# Minibinder design against a Nocardia DUF2000 protein

The target is a DUF2000 domain-containing protein from Nocardia.

Target sequence: MKLYVVINRLLREDPGRAINVAAHAMAGLVAKAACKAPDLLQAMAFIDYPDASGTSHDFISAHGLIVLSAKTGQLKTLRRTFTEQDVHSIDFCDGMLDGSTDEQLARVAATPEEDIVPLCVAAFGPVDTIDPHTRRLSLWR

Starting minibinder: MIFSERFIDRLKARAAKTSNPNLKEHLGLLVEDSEAINADPDASQEDRIDIKGSIEYQLLIADLSPDDRAALESLKEDLAQ

Predicted complex (target, then binder):
Amino acid sequence: MKLYVVINRLLREDPGRAINVAAHAMAGLVAKAACKAPDLLQAMAFIDYPDASGTSHDFISAHGLIVLSAKTGQLKTLRRTFTEQDVHSIDFCDGMLDGSTDEQLARVAATPEEDIVPLCVAAFGPVDTIDPHTRRLSLWR
Amino acid sequence: MIFSERFIDRLKARAAKTSNPNLKEHLGLLVEDSEAINADPDASQEDRIDIKGSIEYQLLIADLSPDDRAALESLKEDLAQ
């Protein structure tokens, strides 16, 4: 089992925005598991890391997190594939940046799916299920 | 040209030599991608970064023999320049 974050390479020129989008997507992935898939949340293996003084540093997943780069078309394909294979995943699209929540909701609602630009896809699942669809991609740089 | 003929020939040579079937397939795809990028007038440094990152990802996740690992590290270094 691993955590995956695949970031649109368009954001390479704006690393602060790339970090923001990736952090939102990962938080949404975990929140979706907490609300809709509690066994999957358990499988994410969030654990405490107590230090020598016994102070808790909680919670971080014990699974690896892989951060990848992809083009817009690759992200669209990945999102469709994960939906078709029932992979626990979410996307973050360009309409979710900037403005108020109400403005973001209106902007996304006015956009047909083919015009959505995915900025990130986050996923959690078995390595054998996810790696065939991500192994051609690049580490985020 | 984004990728030299020497770089592409080294990808082909490792693909022919490796006994790892997943690496052989991946190297074949890298050859195809590198040749397509060289033929693309709109190709840029971002495409070079992507090919290097793909090699780095294989170094991270693949079950590599010492010879295959050394070859991929060398290929990665060629792209760092």
């Amino acid at each position: 089992m691993k955590l995956y974050v695949v970031i649109n390479r368009l954001l390479r020129e704006d690393p602060g925005r790339a970090i923001n989008v990736a952090a939102h997507a990962m938080a949404g992935l975990v929140a979706k598991a907490a609300c809709k898939a509690p066994d999957l949340l358990q499988a994410m293996a969030f654990i405490d890391y107590p230090d020598a003084s016994g102070t808790s540093h909680d919670f971080i997943s014990a699974h690896g997190l892989i951060v990848l780069s992809a083009k817009t078309g690759q992200l669209k394909t990945l999102r469709r594939t994960f939906t078709e294979q029932d992979v626990h995943s979410i996307d973050f699209c360009d309409g979710m940046l900037d403005g108020s929540t109400d403005e973001q909701l209106a902007r996304v609602a006015a956009t047909p799916e083919e015009d959505i630009v995915p900025l990130c896809v986050a996923a959690f699942g078995p390595v054998d299920t996810i790696d065939p669809h991500t192994r051609r991609l690049s580490l985020w740089r | 040209m984004i990728f030299s003929e020497r770089f592409i020939d080294r990808l082909k040579a490792r693909a022919a030599k490796t006994s790892n079937p997943n690496l052989k397939e991946h190297l074949g795809l890298l050859v195809e991608d590198s040749e397509a990028i060289n033929a693309d007038p709109d190709a840029s440094q971002e495409d070079r970064i992507d090919i290097k990152g793909s090699i780095e990802y294989q170094l991270l996740i693949a079950d590599l023999s010492p010879d295959d690992r050394a070859a991929l590290e060398s290929l990665k270094e060629d792209l760092a320049q």

All structures and effects described here are computed predictions, not measurements.

## Helix 3 contacts and the binder's N-terminus

Trial 1 is D33→E + D47→E + G53→L + E56→Y. Binder D33 forms a salt bridge with target R136, D47 with target R9 and K71, and E56 with target R141, while G53 hydrogen-bonds backbone to backbone with target L139. Predicted affinity falls, and the model cannot place the binder reliably. Leucine may crowd the backbone contact, but the replacements cannot be judged separately. The starting design remains the template, the best design so far, on which each trial is built.

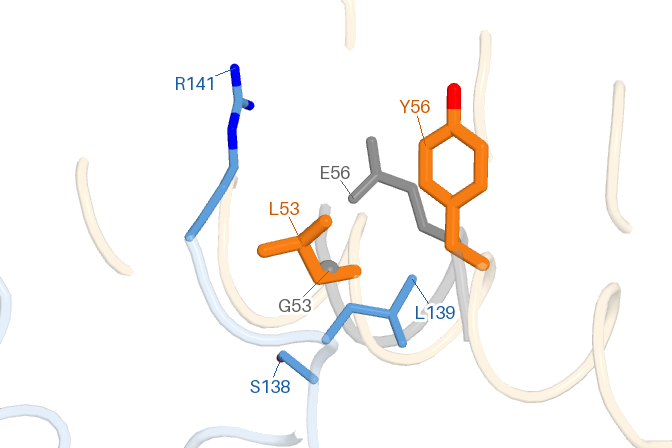
G53→L and E56→Y near target S138, L139 and R141, with old side chains gray, new ones orange and target residues blue. Throughout, dashed lines are the polar contacts of just the one model drawn; some don't hold up in repeat predictions, and the text doesn't count them.

Trial 2, F3→V, shrinks a loop residue that has no lasting contact with the target. Predicted binding is essentially unchanged. Valine makes no steady contact either, and it is not kept.

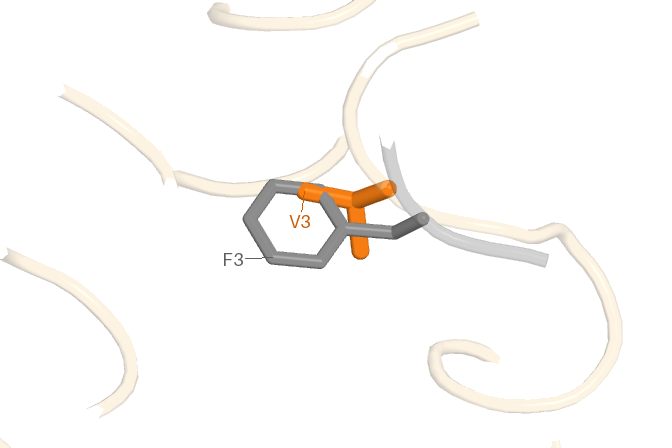
F3→V, with no target residue close enough to draw.

In trial 3, E56→Q removes the charge that pairs with target R141. The calculation is indifferent, so E56 stays. Glutamine only grazes target L139 and R141, and a backbone hydrogen bond between binder D50 and target S138 disappears. Both this bond and the salt bridge appear dispensable.

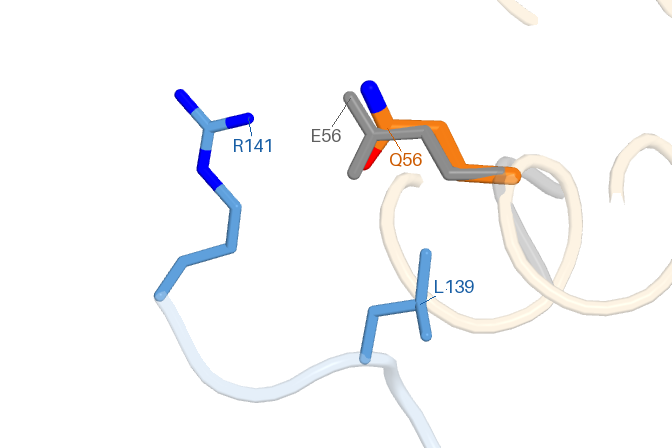
E56→Q beside target L139 and R141.

Trial 4 makes Y57→T, where the tyrosine lies against target I66, L68, R135 and L139. The replacement is predicted to diminish binding and leaves no dependable model of the complex. Threonine is probably too short to cover this largely hydrophobic patch.

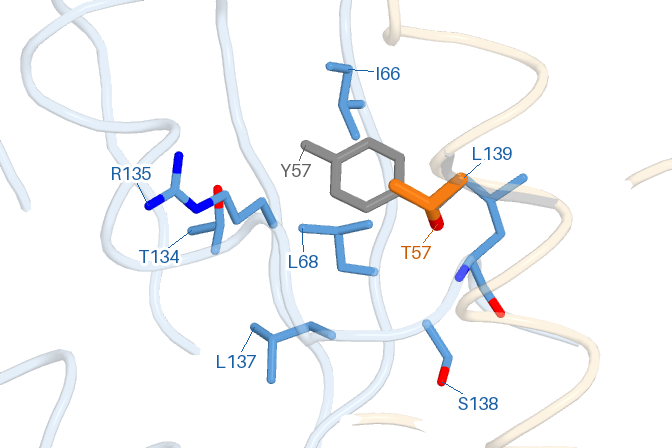
Y57→T overlaid on the template's pose, with target residues including I66, L68, R135 and L139.

Trial 5 combines E46→I + D47→F + D50→N + I61→L. Binder E46 pairs with target R12, though it also lies near the like-charged E13. D47 pairs with target R9 and K71, D50 pairs with target R9 and R12, and I61 brushes target K2, I66, D131 and R135. The set is disfavored by the calculation, and the binder's position becomes uncertain. Stripping acids from a surface that faces arginine and lysine is a likely cause, although no single replacement can be blamed.

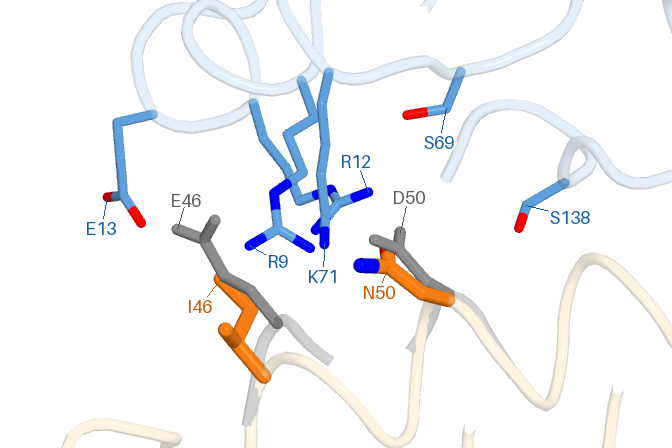
D50→N and E46→I overlaid on the template's pose, near target R9, R12, E13 and K71.

Trial 6, Y57→W, puts a larger ring against target I66, L68, R135 and L139. Predicted affinity falls, with no trustworthy placement of the binder. Since both a smaller and a larger side chain do worse, the patch seems to need tyrosine's particular shape or its hydroxyl.

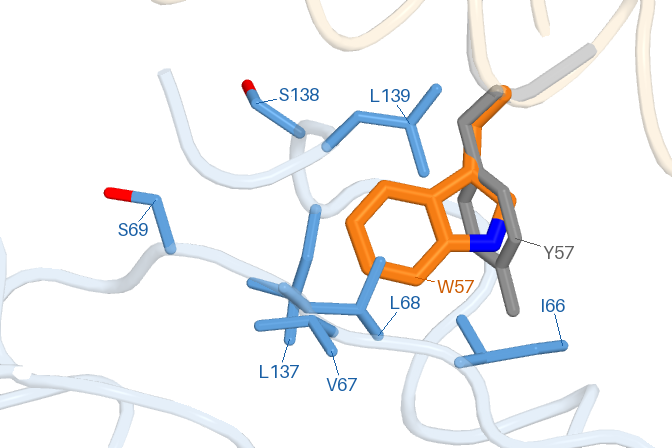
Y57→W overlaid on the template's pose, with target residues including I66, L68 and L139.

Trial 7 is I2→L, at a loop position without steady target contact. The calculation shows no appreciable difference. Leucine likewise stays clear of the target, and the template keeps I2.

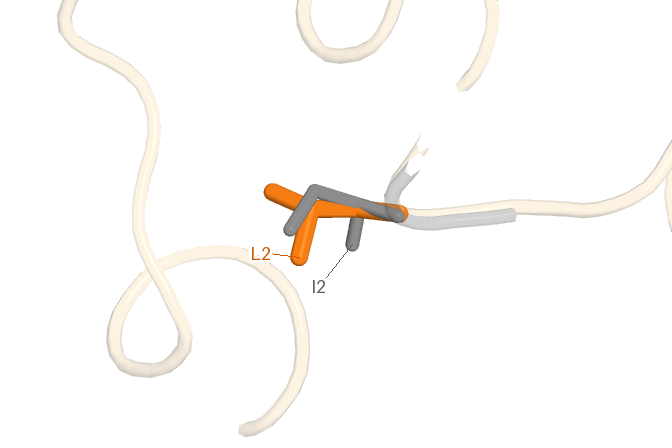
I2→L, with no target residue within drawing range.

## Around target residues 135 to 141

Trial 8 makes L29→M in helix 2, where leucine rests against target R136. Predicted affinity holds level, and L29 is retained. Methionine preserves the packing and adds a backbone hydrogen bond with R136. Either aliphatic side chain seems able to lie along the arginine, and the extra bond brings no evident gain.

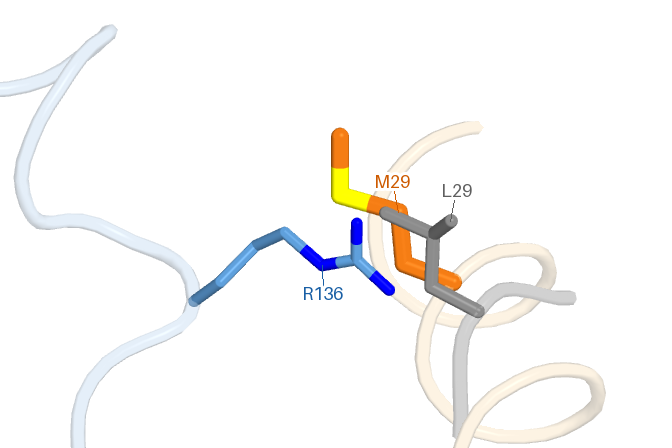
L29→M next to target R136.

Trial 9 is E56→M + Y57→A + Q58→S + L60→K. In the template, E56 pairs with target R141, Y57 covers the patch around target I66 and L68, Q58 hydrogen-bonds to the backbone of target R135, and L60 lightly touches target L139. The combination is predicted to diminish binding, and no convincing complex emerges. Losing the tyrosine ring could be enough, given trial 4, but the other replacements may contribute.

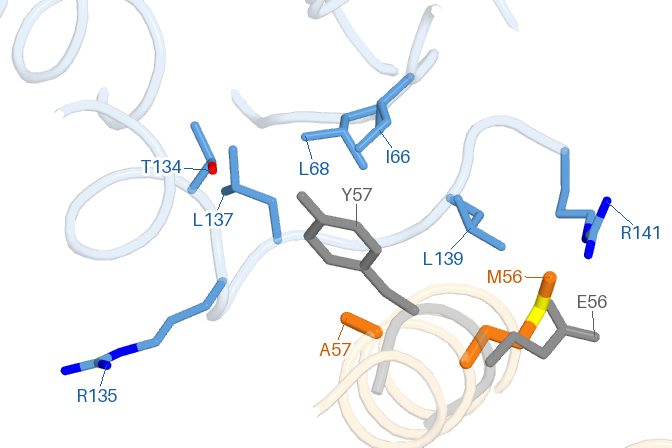
Y57→A and E56→M overlaid on the template's pose, near target I66, L68, L139 and R141.

In trial 10, G53→P replaces the glycine whose backbone bonds to that of target L139. The calculation disfavors it and finds no reliable binding geometry. Proline adds bulk at a point of close approach and, lacking an amide hydrogen, may also disrupt helix 3.

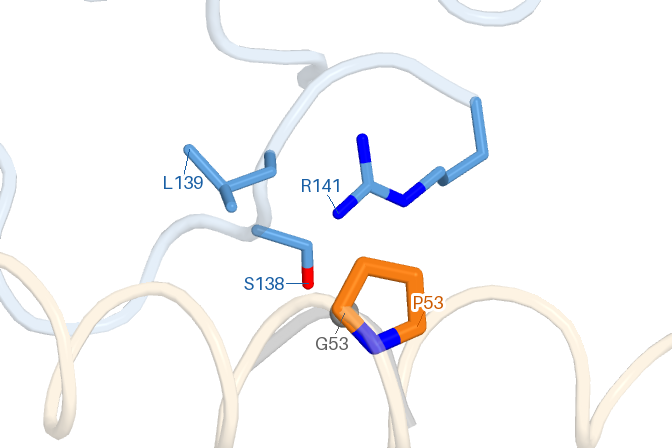
G53→P beside target S138, L139 and R141.

Trial 11 puts an acid at the same contact with target L139, G53→E. Predicted affinity drops, again without a well-defined complex. Glutamate suits helices and target R141 is nearby, so lack of room is the simplest explanation. It would also fit proline here and leucine in trial 1.

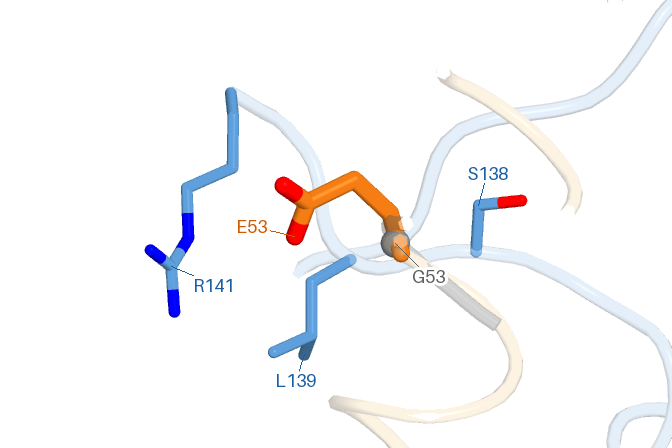
G53→E beside target S138, L139 and R141.

Trial 12, S54→Y, enlarges the neighboring serine, which skims target R136, L137 and S138. This is disfavored by the calculation, and the docking is left unresolved. Helix 3 probably runs too close to the target here to admit a ring.

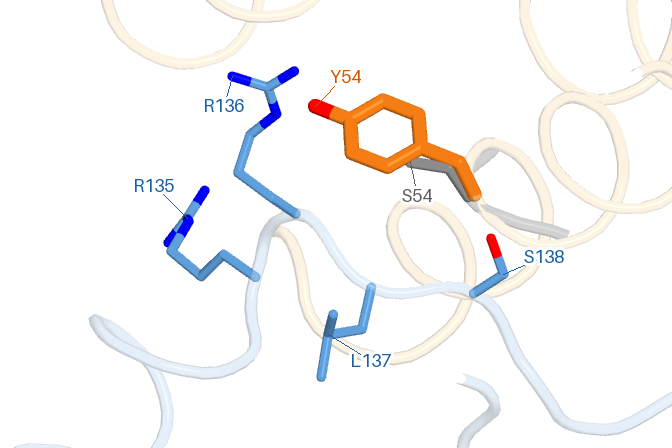
S54→Y facing target R135, R136, L137 and S138.

Trial 13 joins D33→E + E46→D + S54→K + Y57→A. Binder D33 and E46 pair with target R136 and R12 respectively, S54 lies lightly against target residues 136 to 138, and Y57 fills the hydrophobic patch. Predicted affinity falls, and the binder has no credible placement. Both acids keep their charge, so suspicion falls more on the lost ring and on a long, positive lysine near target arginines. The trial cannot separate these effects.

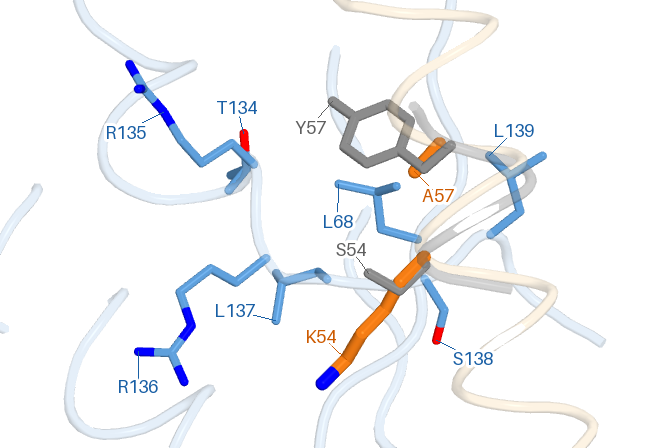
Y57→A and S54→K overlaid on the template's pose, with target L68, R135, R136 and L139 among the residues drawn.

## Interface edges and outlying positions

Trial 14 is I49→L, at a helix 3 position that only just reaches target R12 and R141. It is predicted to boost binding and becomes the template. Leucine itself merely grazes target S138. Elsewhere, binder N22 and H26 now pack against target R135, while the backbone hydrogen bond between D50 and target S138 is lost. Leucine suits a helix better than β-branched isoleucine does, and may let the binder settle a little differently.

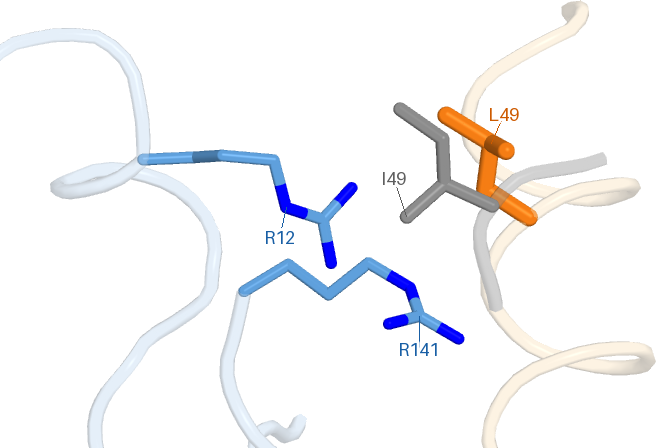
I49→L near target R12 and R141.

Trial 15, M1→S, changes the binder's first residue, which has no steady contact with the target. Predicted affinity rises, and S1 joins L49 in the template. Serine makes no lasting contact either, so the interface does not explain the gain.

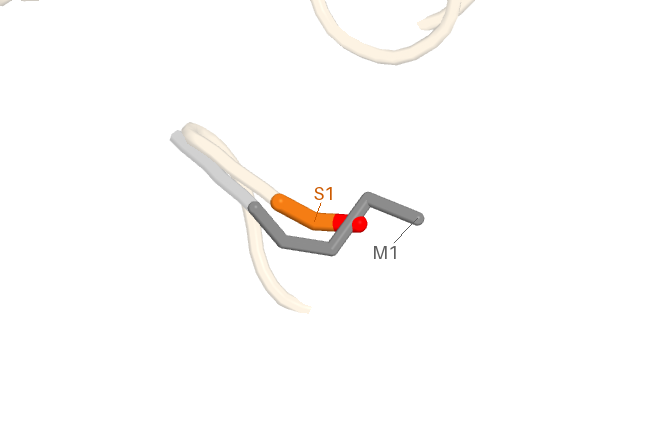
M1→S, with no target residue near enough to show.

Trial 16 makes L29→F, where the leucine lies along target R136. The calculation disfavors it, and L29 stays. Phenylalanine still packs on R136, and binder Y57 even gains a hydrogen bond to target T134 and packing against T134 and R135. These contacts do not account for the decline. A rigid ring may fit less comfortably than leucine or methionine.

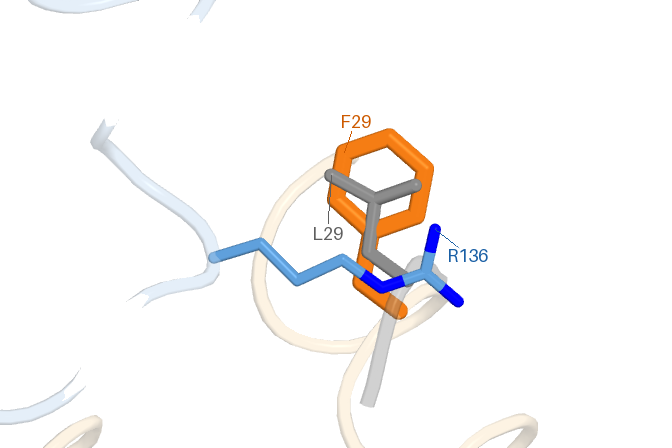
L29→F next to target R136.

Trial 17 is D9→N + N20→D + S54→A + L75→F. Of these binder residues, only S54 has a steady target contact, which in the current template is a hydrogen bond to the backbone of target R136. The set is favored by the calculation, and all four replacements enter the template.

A54 just brushes target R136, L137 and S138, and the other three still make no steady contact. Binder H26 gains a hydrogen bond to the backbone of target R135, and E46 gains a salt bridge and a backbone hydrogen bond with target R141. Meanwhile, binder Q58 loses its bond to R135, and L60 stops packing closely on target L139. Small, helix-favoring alanine plausibly suits this tight spot, but the gain cannot be assigned to any one replacement.

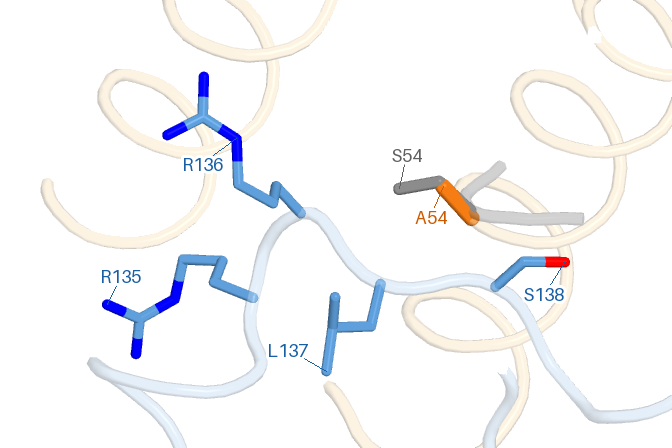
S54→A facing target R135, R136, L137 and S138.

In trial 18, L60→N makes a polar residue of a leucine that lightly touches target I66 and L139. Predicted affinity falls sharply, and the replacement is dropped. Asparagine has no steady target contact, and binder E46 now lies close to the like-charged target E13. The loss is large for so light a contact. Leucine may shield the hydrophobic patch beside Y57 or stabilize helix 3, and asparagine would do both poorly.

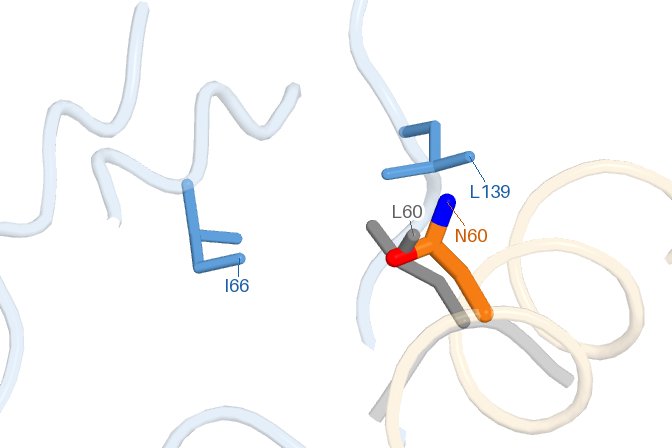
L60→N near target I66 and L139.

Trial 19, D40→S, removes a charge from a binder loop position with no steady target contact. The predicted effect is negligible, and D40 is kept. Serine does not engage the target either. Binder I61 now packs on target D131, to no apparent benefit.

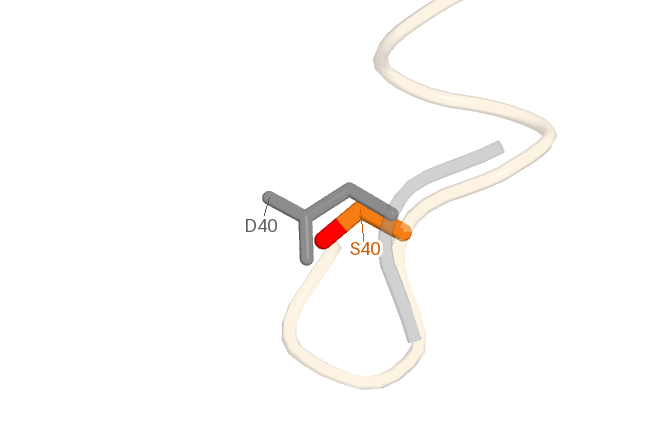
D40→S, with no target residue close enough to appear.

## The resulting complex

The best design is the template from trial 17, carrying M1→S + D9→N + N20→D + I49→L + S54→A + L75→F. The calculation favors it over the start by a wide margin and models its interface with confidence.

Final sequence: SIFSERFINRLKARAAKTSDPNLKEHLGLLVEDSEAINADPDASQEDRLDIKGAIEYQLLIADLSPDDRAALESFKEDLAQ

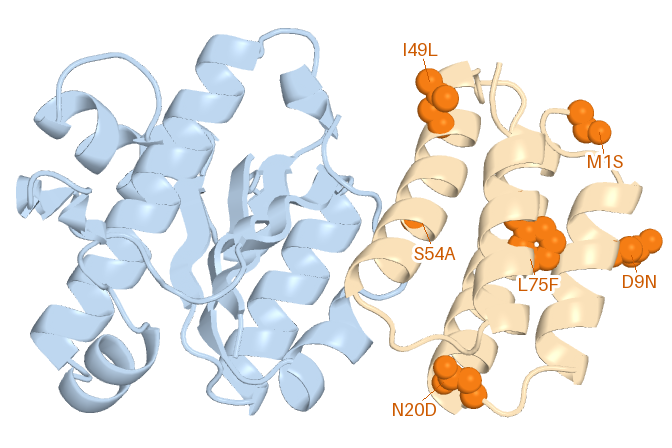
The whole final complex, with the target pale blue, the binder pale orange and side chains that differ from the start as orange spheres.

## What the target wants from a binder

The predictions favor a helix that lies close along target residues 136 to 139. Binder position 53 needs glycine, whose backbone bonds to target L139, and position 54 should be small, such as alanine or serine. Tyrosine is preferred at 57, where it packs on target I66, L68, T134 and L139 and hydrogen-bonds to T134. Leucine is favored at 60 despite its light contact, and at 49, where it packs on target R141 in the final model.

Around this center, acids meet the target's basic residues. Binder E46, D47 and D50 together engage target R9, R12, K71 and R141, though their individual importance is untested. On helix 2, binder E25 pairs with target R135, with N22 and H26 packed alongside, and binder E32 and D33 pair with target R136. Leucine or methionine at 29 lies along that same arginine.

The predictions argue against proline or a long side chain at 53, a ring at 54 or 29, threonine or tryptophan at 57, and above all asparagine at 60. Removing the helix 3 acids together also looks unwise, whereas the charge at 56 appears optional.